Researcher: The binder, an antibody Fv, covers a strand and the neighbouring loops and helices on the BRCT domain of human DNA ligase 4.

Target: KISNIFEDVEFCVMSGTDSQPKPDLENRIAEFGGYIVQNPGPDTYCVIAGSENIRVKNIILSNKHDVVKPAWLLECFKTKSFVPWQPRFM

Starting design: VH: QVQLVQSGAEVKKPGSSVKVSCKASGYTFTYGPSSWVRQAPGQGLEWMGRINPSRGTTNYAQKFQGRVTITADKSTSTAYMELSSLRSEDTAVYYCARPSMSIVTIDVLDYWGQGTTVTVSS VL: QSVLTQPPSASGTPGQRVTISCSGSSSNIGGNYVNWYQQLPGTAPKLLIYDNNKRPRGVPDRFSGSKSGTSASLAISGLQSEDEADYYCAAWDDSLDAYVFGGGIKLTVL

This is the structural model for those sequences.
Amino acid sequence: KISNIFEDVEFCVMSGTDSQPKPDLENRIAEFGGYIVQNPGPDTYCVIAGSENIRVKNIILSNKHDVVKPAWLLECFKTKSFVPWQPRFM
Amino acid sequence: QVQLVQSGAEVKKPGSSVKVSCKASGYTFTYGPSSWVRQAPGQGLEWMGRINPSRGTTNYAQKFQGRVTITADKSTSTAYMELSSLRSEDTAVYYCARPSMSIVTIDVLDYWGQGTTVTVSS
Amino acid sequence: QSVLTQPPSASGTPGQRVTISCSGSSSNIGGNYVNWYQQLPGTAPKLLIYDNNKRPRGVPDRFSGSKSGTSASLAISGLQSEDEADYYCAAWDDSLDAYVFGGGIKLTVL
Repeated sequence: KISNIFEDVEFCVMSGTDSQPKPDLENRIAEFGGYIVQNPGPDTYCVIAGSENIRVKNIILSNKHDVVKPAWLLECFKTKSFVPWQPRFM
Repeated sequence: QVQLVQSGAEVKKPGSSVKVSCKASGYTFTYGPSSWVRQAPGQGLEWMGRINPSRGTTNYAQKFQGRVTITADKSTSTAYMELSSLRSEDTAVYYCARPSMSIVTIDVLDYWGQGTTVTVSS
Repeated sequence: QSVLTQPPSASGTPGQRVTISCSGSSSNIGGNYVNWYQQLPGTAPKLLIYDNNKRPRGVPDRFSGSKSGTSASLAISGLQSEDEADYYCAAWDDSLDAYVFGGGIKLTVL
């Protein structure tokens, strides 16, 4: 465990990127104290999506969850802080 | 080591309610949700809903919305499922299920209780 | 009338490879991960495969899962008599906002 910045925060990673694959993002979230779900629910803080797939398209259309790019996670990992969402991460 | 122990079998009349308990031991109760799944005699598995014990938030299958209440007591590491307005069709084995702490994904049903038989008959 | 469709039964002989199917839609299997559960007679279900193809600790590698489009498969190689059980696929359904199970498939080992 590298940090506590995501303690008690629940994430769903629906896709990664070629350089930041889904499993790598999930492991880093866990190292920073976060929880991983494969199916987002009412307690899911946000959905991480690096590329669009049918799951991502459906979750965006549902408007039930905020969809955030892996770049936001990378900034949080780099700074070891809970970075506020910005339009560039959405 | 890790155990989910449920309350004993119940016989109920139509129109009444039943409350089944599920006591967790051997791991952190707030690690992921407590889920409830039932199985009528000779039938398949049917998800009823779940609760996040940390936040108290619930999610119920539409079929049970309005009749089911799932609660959790962190001080006793016990989840409860209460089903009201019972009908003969509610005769089933009721299971609680929870994630394993060894699996990063917390929305998986890894540990299961032994089941509680609820019989609804007049 | 399950959201996920499984044939009601399957059979095989010891040592054979058997494939158990599960059919869904874009709102469940197509967009979400599939889990598989084994239920031996008179017992609670047991997690067999999670997140499409991962095995929890203690599940032998002769059990494998896969997913293609809106369908999923559980393969059992080296079939043994103790594999005689009911098998359920499960997935989250985005439209129903609920976890859904297949109707179950009874595997008989002859």

How do they meet?

Modeller: Every structure and outcome here is computed, not measured. Numbering is sequential along each chain, and residues without a VH or VL label are the target's. CDR-H3 lies along Tyr35 to Asn39, CDR-H2 engages Asp43, and CDR-L1 reaches Lys22, Gln38 and Arg55. Each trial modifies the incumbent, the best design so far.

Researcher: What does VH Val104→Ala do?

Modeller: It is expected to reduce affinity, with some doubt. This CDR-H3 valine rests against Ile36. Shortening it may lose that contact, but the variant's placement is uncertain.

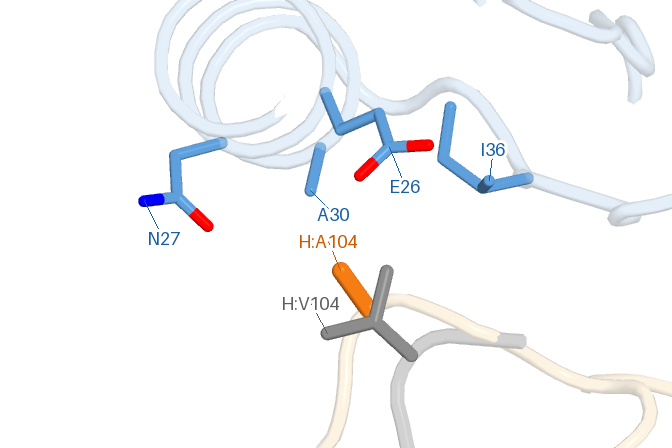
VH Val104→Ala, old side chain gray and new orange, with target Ala30 and Ile36 in blue. The close-ups each come from a single predicted structure, whose polar contacts are dashed; the description keeps to bonds found in a majority of the models.

Researcher: And VH Thr105→Asn + VH Asp110→Ala + VL Gly31→Asp?

Modeller: Expected affinity falls. VH Thr105 hydrogen-bonds to Gln38 and the VL Gly31 backbone to Arg55, while VH Asp110 has no stable contact. Without a reliable new structure, the cause stays open.

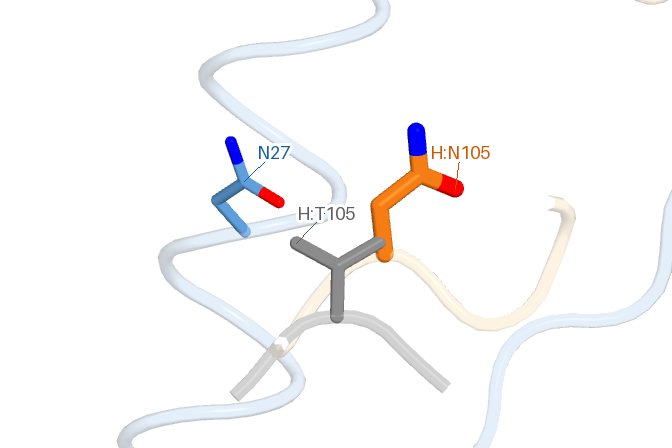
VH Thr105→Asn with Asn27, the old binder overlaid on the new pose.

Researcher: What about VH Arg50→Thr + VH Thr57→Lys + VL Trp92→Thr?

Modeller: These are expected to reduce affinity. VH Arg50 grazes Asn39, VH Thr57 hydrogen-bonds to Asp43, and VL Trp92 in CDR-L3 leans on Asn39. Their replacements cannot be placed reliably.

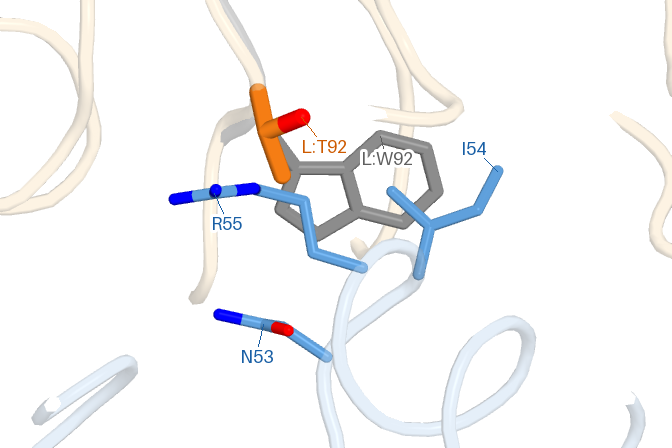
VL Trp92→Thr with Asn53, Ile54 and Arg55, old binder overlaid.

Researcher: VH Ile106→Val + VL Gly31→Asp + VL Asn32→Asp?

Modeller: Reduced affinity is expected. VH Ile106 lies against Tyr35 and Val37, and both original VL residues hydrogen-bond to Arg55. Adjacent aspartates might repel each other, though the new arrangement is unresolved.

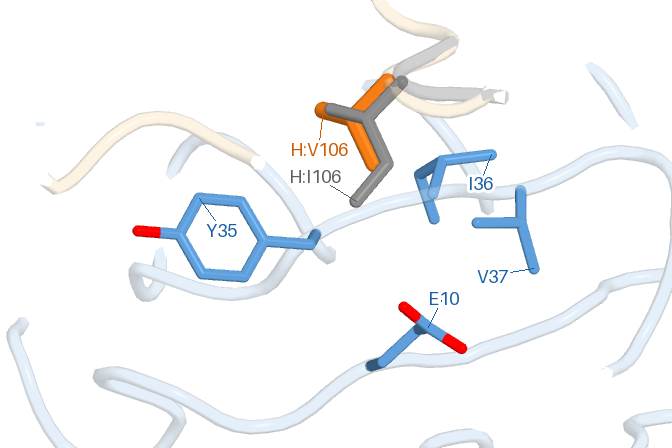
VH Ile106→Val with Tyr35, Ile36 and Val37.

Researcher: How does VL Asn32→Tyr + VL Tyr33→Gln fare?

Modeller: Predicted affinity probably drops. The swaps replace an amide bonded to Arg55 and a ring resting against Lys22 and Gln38. Whether anything compensates is unclear, as the docking is uncertain.

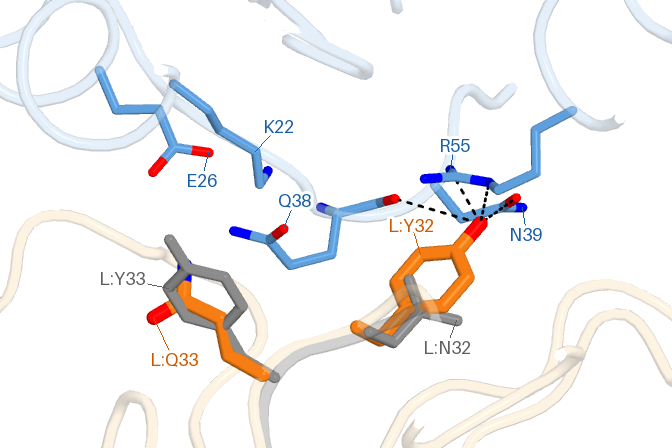
VL Asn32→Tyr + VL Tyr33→Gln with Lys22, Gln38 and Arg55, old binder overlaid.

Researcher: VL Asn32→Leu + VL Asn52→Asp?

Modeller: Affinity is expected to stay about level, so the incumbent stands. Leucine trades the Arg55 hydrogen bond for contact with Gln38 and Arg55, perhaps offsetting lost CDR-H3 bonds to Gln38 and Asn39. VL position 52 has no lasting contact either way.

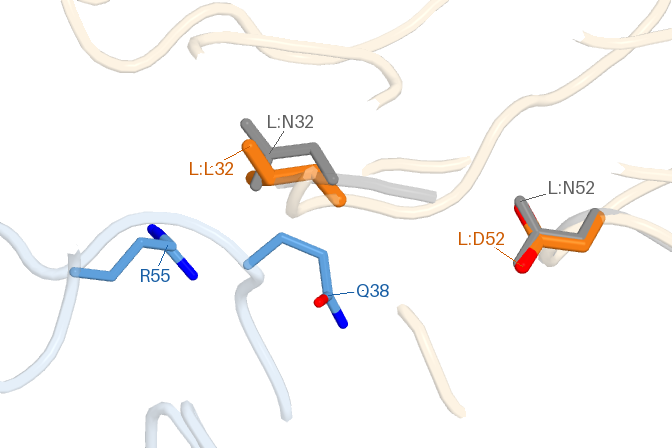
VL Asn32→Leu + VL Asn52→Asp with Gln38 and Arg55, old binder overlaid.

Researcher: What about VH Ile106→Val + VL Asp94→Ala?

Modeller: The pair is expected to enhance affinity and is carried forward. Valine loses contact with Tyr35 and Val37 but keeps the backbone hydrogen bond to Ile36. The CDR-L3 aspartate only brushes Lys64, whereas the alanine's backbone bonds to it. VL Asn32 also reaches Asn39. Either swap could be responsible.

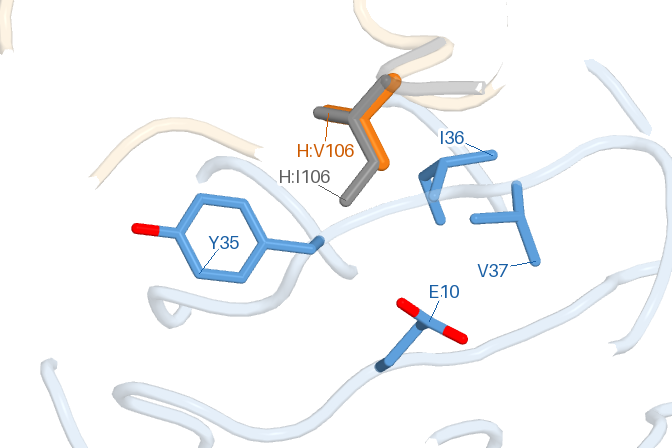
VH Ile106→Val with Tyr35, Ile36 and Val37.

Researcher: VH Asp107→Trp + VL Gly31→Tyr + VL Ala94→Trp?

Modeller: A large reduction in affinity is expected. VH Asp107 hydrogen-bonds to Gln38 and Asn39, and the two VL backbones to Arg55 and Lys64. Bulky rings may disrupt these polar contacts, but no dependable structure emerges.

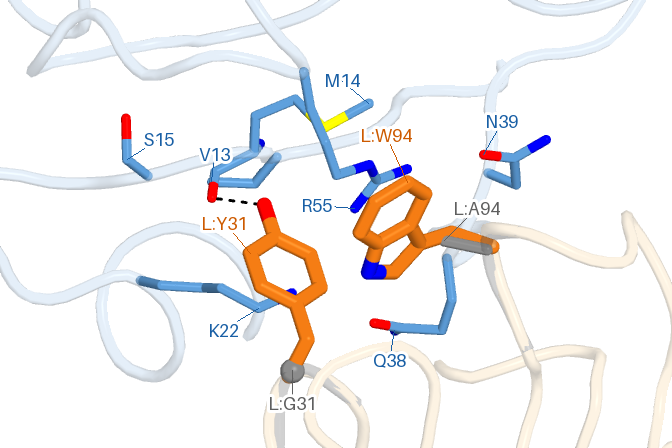
VL Gly31→Tyr + VL Ala94→Trp with Gln38, Asn39 and Arg55, old binder overlaid.

Researcher: And VH Met101→Pro + VL Leu96→Ile?

Modeller: Expected affinity hardly changes, and neither is kept. Both positions lack steady target contact before and after.

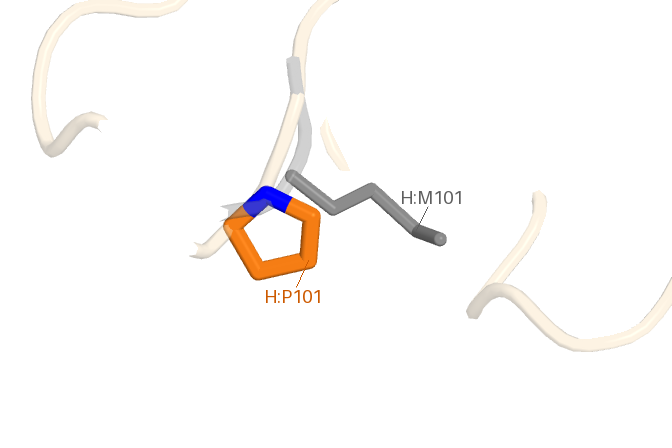
VH Met101→Pro, with no target residue close enough to draw.

Researcher: VH Asp107→Phe alone?

Modeller: It is expected to reduce affinity sharply. The new pose is uncertain, but a phenyl ring cannot reproduce the carboxylate's hydrogen bonds to Gln38 and Asn39.

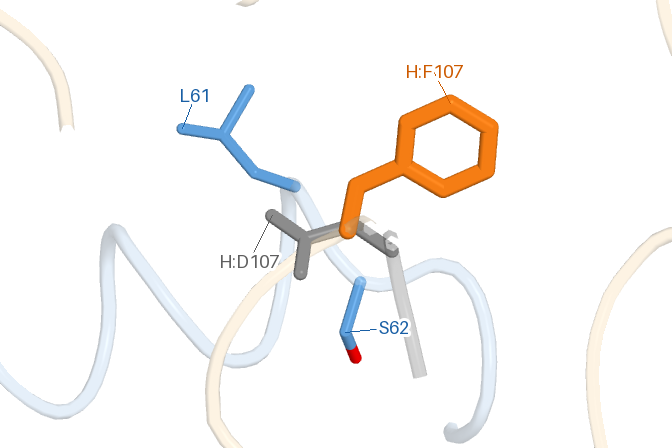
VH Asp107→Phe with Leu61 and Ser62, old binder overlaid.

Researcher: What comes of VH Val104→Ala + VH Thr105→Asn + VL Gly31→Asp?

Modeller: Enhanced affinity is expected, making this the incumbent. The pose shifts, and VH Ala104 exchanges side-chain contact with Ile36 for a backbone hydrogen bond. VH Asn105 touches Gln38 and VL Asp31 touches Arg55, both without the former hydrogen bonds, while VL Tyr33 gains one to Glu26. Each swap appears in an earlier losing trial, so the benefit seems to depend on the surrounding sequence.

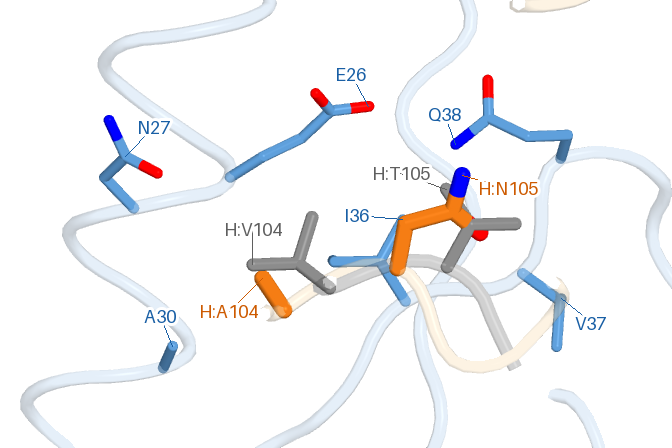
VH Val104→Ala + VH Thr105→Asn with Glu26, Ile36 and Gln38.

Researcher: VH Val106→Pro + VL Asp31→Tyr + VL Tyr33→Ala?

Modeller: Predicted affinity falls steeply. Proline lacks the backbone NH for pairing with Ile36, tyrosine removes the charge beside Arg55, and alanine removes the ring meeting Lys22, Glu26 and Gln38. Any could matter, and the variant's placement is unreliable.

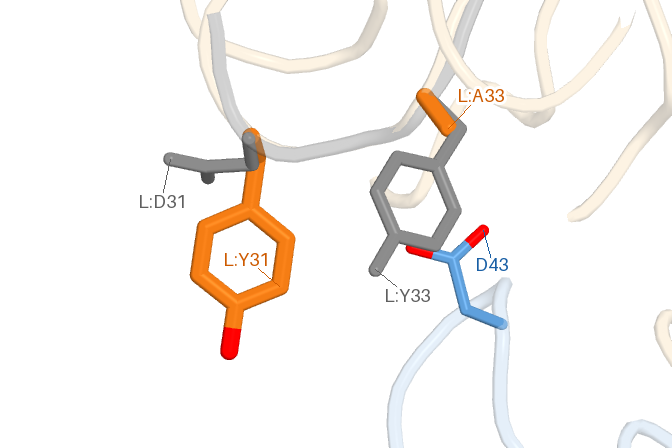
VL Tyr33→Ala + VL Asp31→Tyr with Asp43, old binder overlaid.

Researcher: What does VH Asp107→Phe do in this incumbent?

Modeller: It is again expected to reduce affinity greatly. The ring settles against Val37 and Gln38, but the hydrogen bond to the Gln38 backbone disappears. Contacts gained elsewhere apparently cannot make up for it.

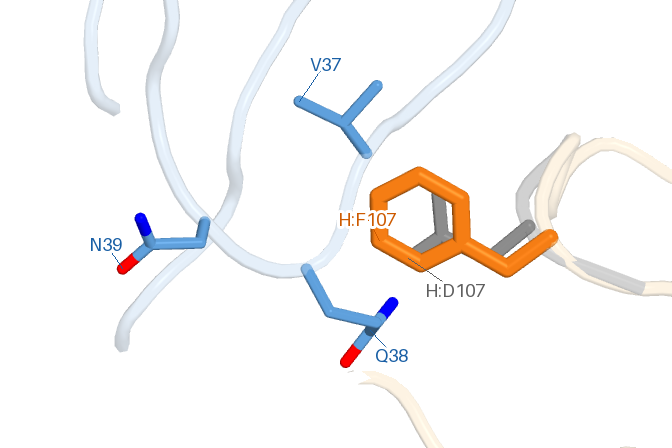
VH Asp107→Phe with Val37, Gln38 and Asn39.

Researcher: VH Val106→Tyr + VL Asp31→Tyr?

Modeller: Much weaker binding is predicted. The valine sits against Tyr35 and pairs with Ile36, while the aspartate meets Arg55. Tyrosines may crowd these sites, though no trustworthy structure confirms it.

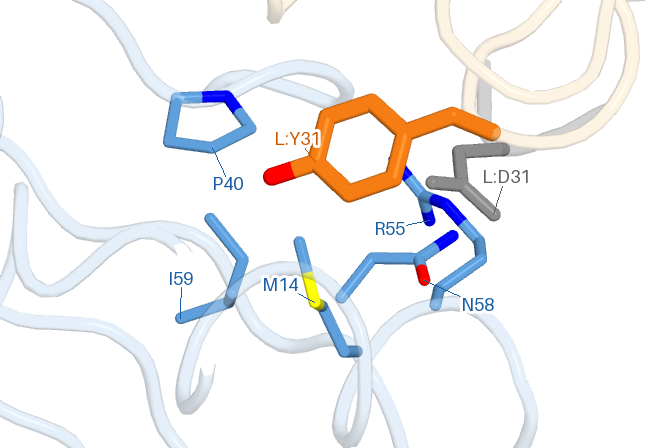
VL Asp31→Tyr with Arg55, Asn58 and Ile59, old binder overlaid.

Researcher: And VL Trp92→Thr by itself?

Modeller: This swap is expected to enhance affinity and joins the incumbent. Tryptophan's contact with Asn39 gives way to threonine's with Gln38, suggesting that the smaller side chain fits this loop better. Its earlier loss comes with other swaps and a different background.

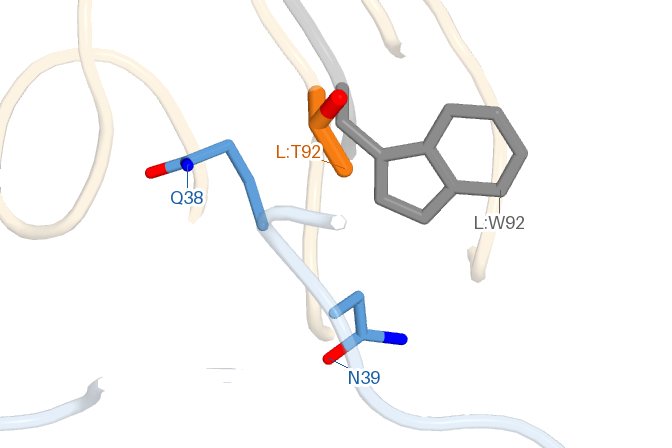
VL Trp92→Thr with Gln38 and Asn39.

Researcher: VH Asn105→Asp + VH Val106→Ile?

Modeller: Together they are expected to reduce affinity greatly. Aspartate gains a hydrogen bond to Gln38, isoleucine adds contact with Val37, and salt bridges form elsewhere. VH Arg55 loses its bond to the Asp8 backbone, and VH Asp107 its packing against Gln38. These contacts do not explain so large a drop.

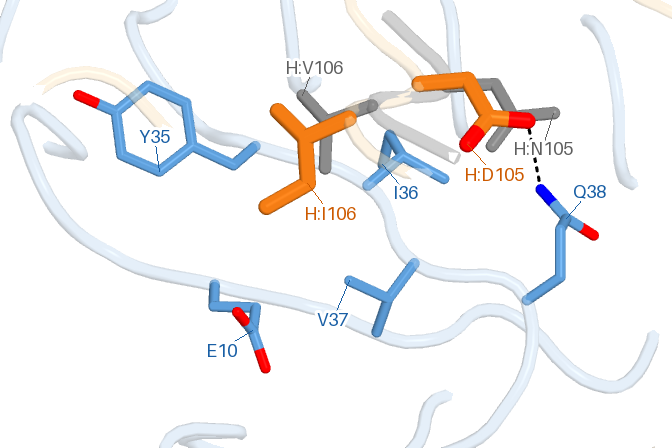
VH Asn105→Asp + VH Val106→Ile with Tyr35, Val37 and Gln38.

Researcher: How about VH Ala104→Val + VH Val106→Ile?

Modeller: Expected affinity drops steeply. Both keep their backbone bonds to Ile36 and reach further, to Ala30 and Val37 respectively, but VH Asn105 leaves Gln38 and VL Asp31 leaves Arg55. The added bulk may unseat other parts of the interface.

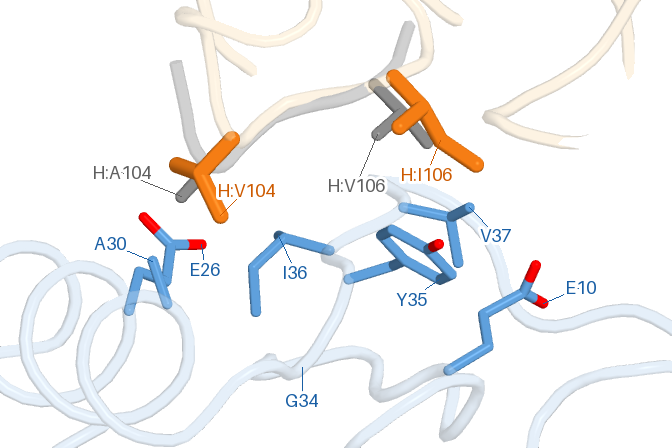
VH Ala104→Val + VH Val106→Ile with Ala30, Ile36 and Val37.

Researcher: VL Asp97→His?

Modeller: Little change in affinity is expected, and the incumbent stays. Either residue at this CDR-L3 position hydrogen-bonds to Asn39, so the negative charge seems dispensable.

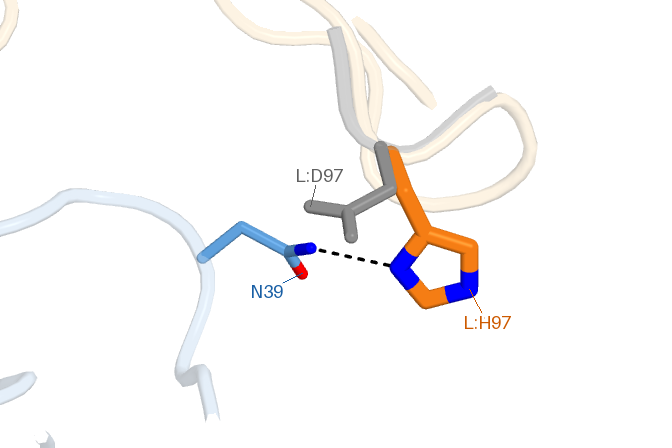
VL Asp97→His with Asn39.

Researcher: Which design comes out best overall?

Modeller: The one carrying VH Val104→Ala + VH Thr105→Asn + VH Ile106→Val + VL Gly31→Asp + VL Trp92→Thr + VL Asp94→Ala. Its expected affinity is far above the starting design's, and its interface is predicted with confidence.

Its sequence: VH: QVQLVQSGAEVKKPGSSVKVSCKASGYTFTYGPSSWVRQAPGQGLEWMGRINPSRGTTNYAQKFQGRVTITADKSTSTAYMELSSLRSEDTAVYYCARPSMSIANVDVLDYWGQGTTVTVSS VL: QSVLTQPPSASGTPGQRVTISCSGSSSNIGDNYVNWYQQLPGTAPKLLIYDNNKRPRGVPDRFSGSKSGTSASLAISGLQSEDEADYYCAATDASLDAYVFGGGIKLTVL

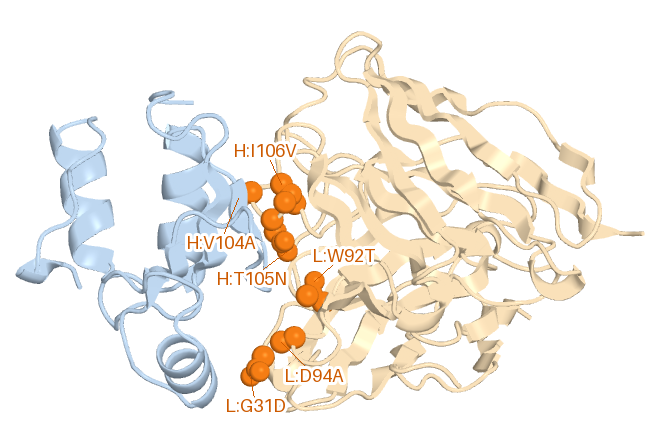
The final complex, target pale blue and binder pale orange, with changed side chains as orange spheres.

Researcher: So what does this target want from a binder?

Modeller: The predictions favor a CDR-H3 that pairs its backbone with Ile36 through compact VH Ala104 and VH Val106, although their benefit appears only in combinations. VH Asp107 is the clearest side-chain preference, accepting a hydrogen bond from the Gln38 backbone. Modest polar residues, VH Asn105 and VL Thr92, also sit against Gln38, and the threonine is the only improvement isolated by a single swap.

Around that core, the favored design holds Asp43 with polar VH Asn52, VH Arg55 and VH Thr57, and meets Arg55 with VL Asp31 and VL Asn32, where leucine seems tolerable. VH Tyr31 covers Tyr35, while VL Tyr33 offers a ring to Lys22 and a hydrogen bond to Glu26.

The predictions argue most directly against an aromatic residue at VH position 107. They also disfavor combinations that enlarge VH Val106 or make it proline, put tyrosine at VL position 31, or remove the ring of VL Tyr33.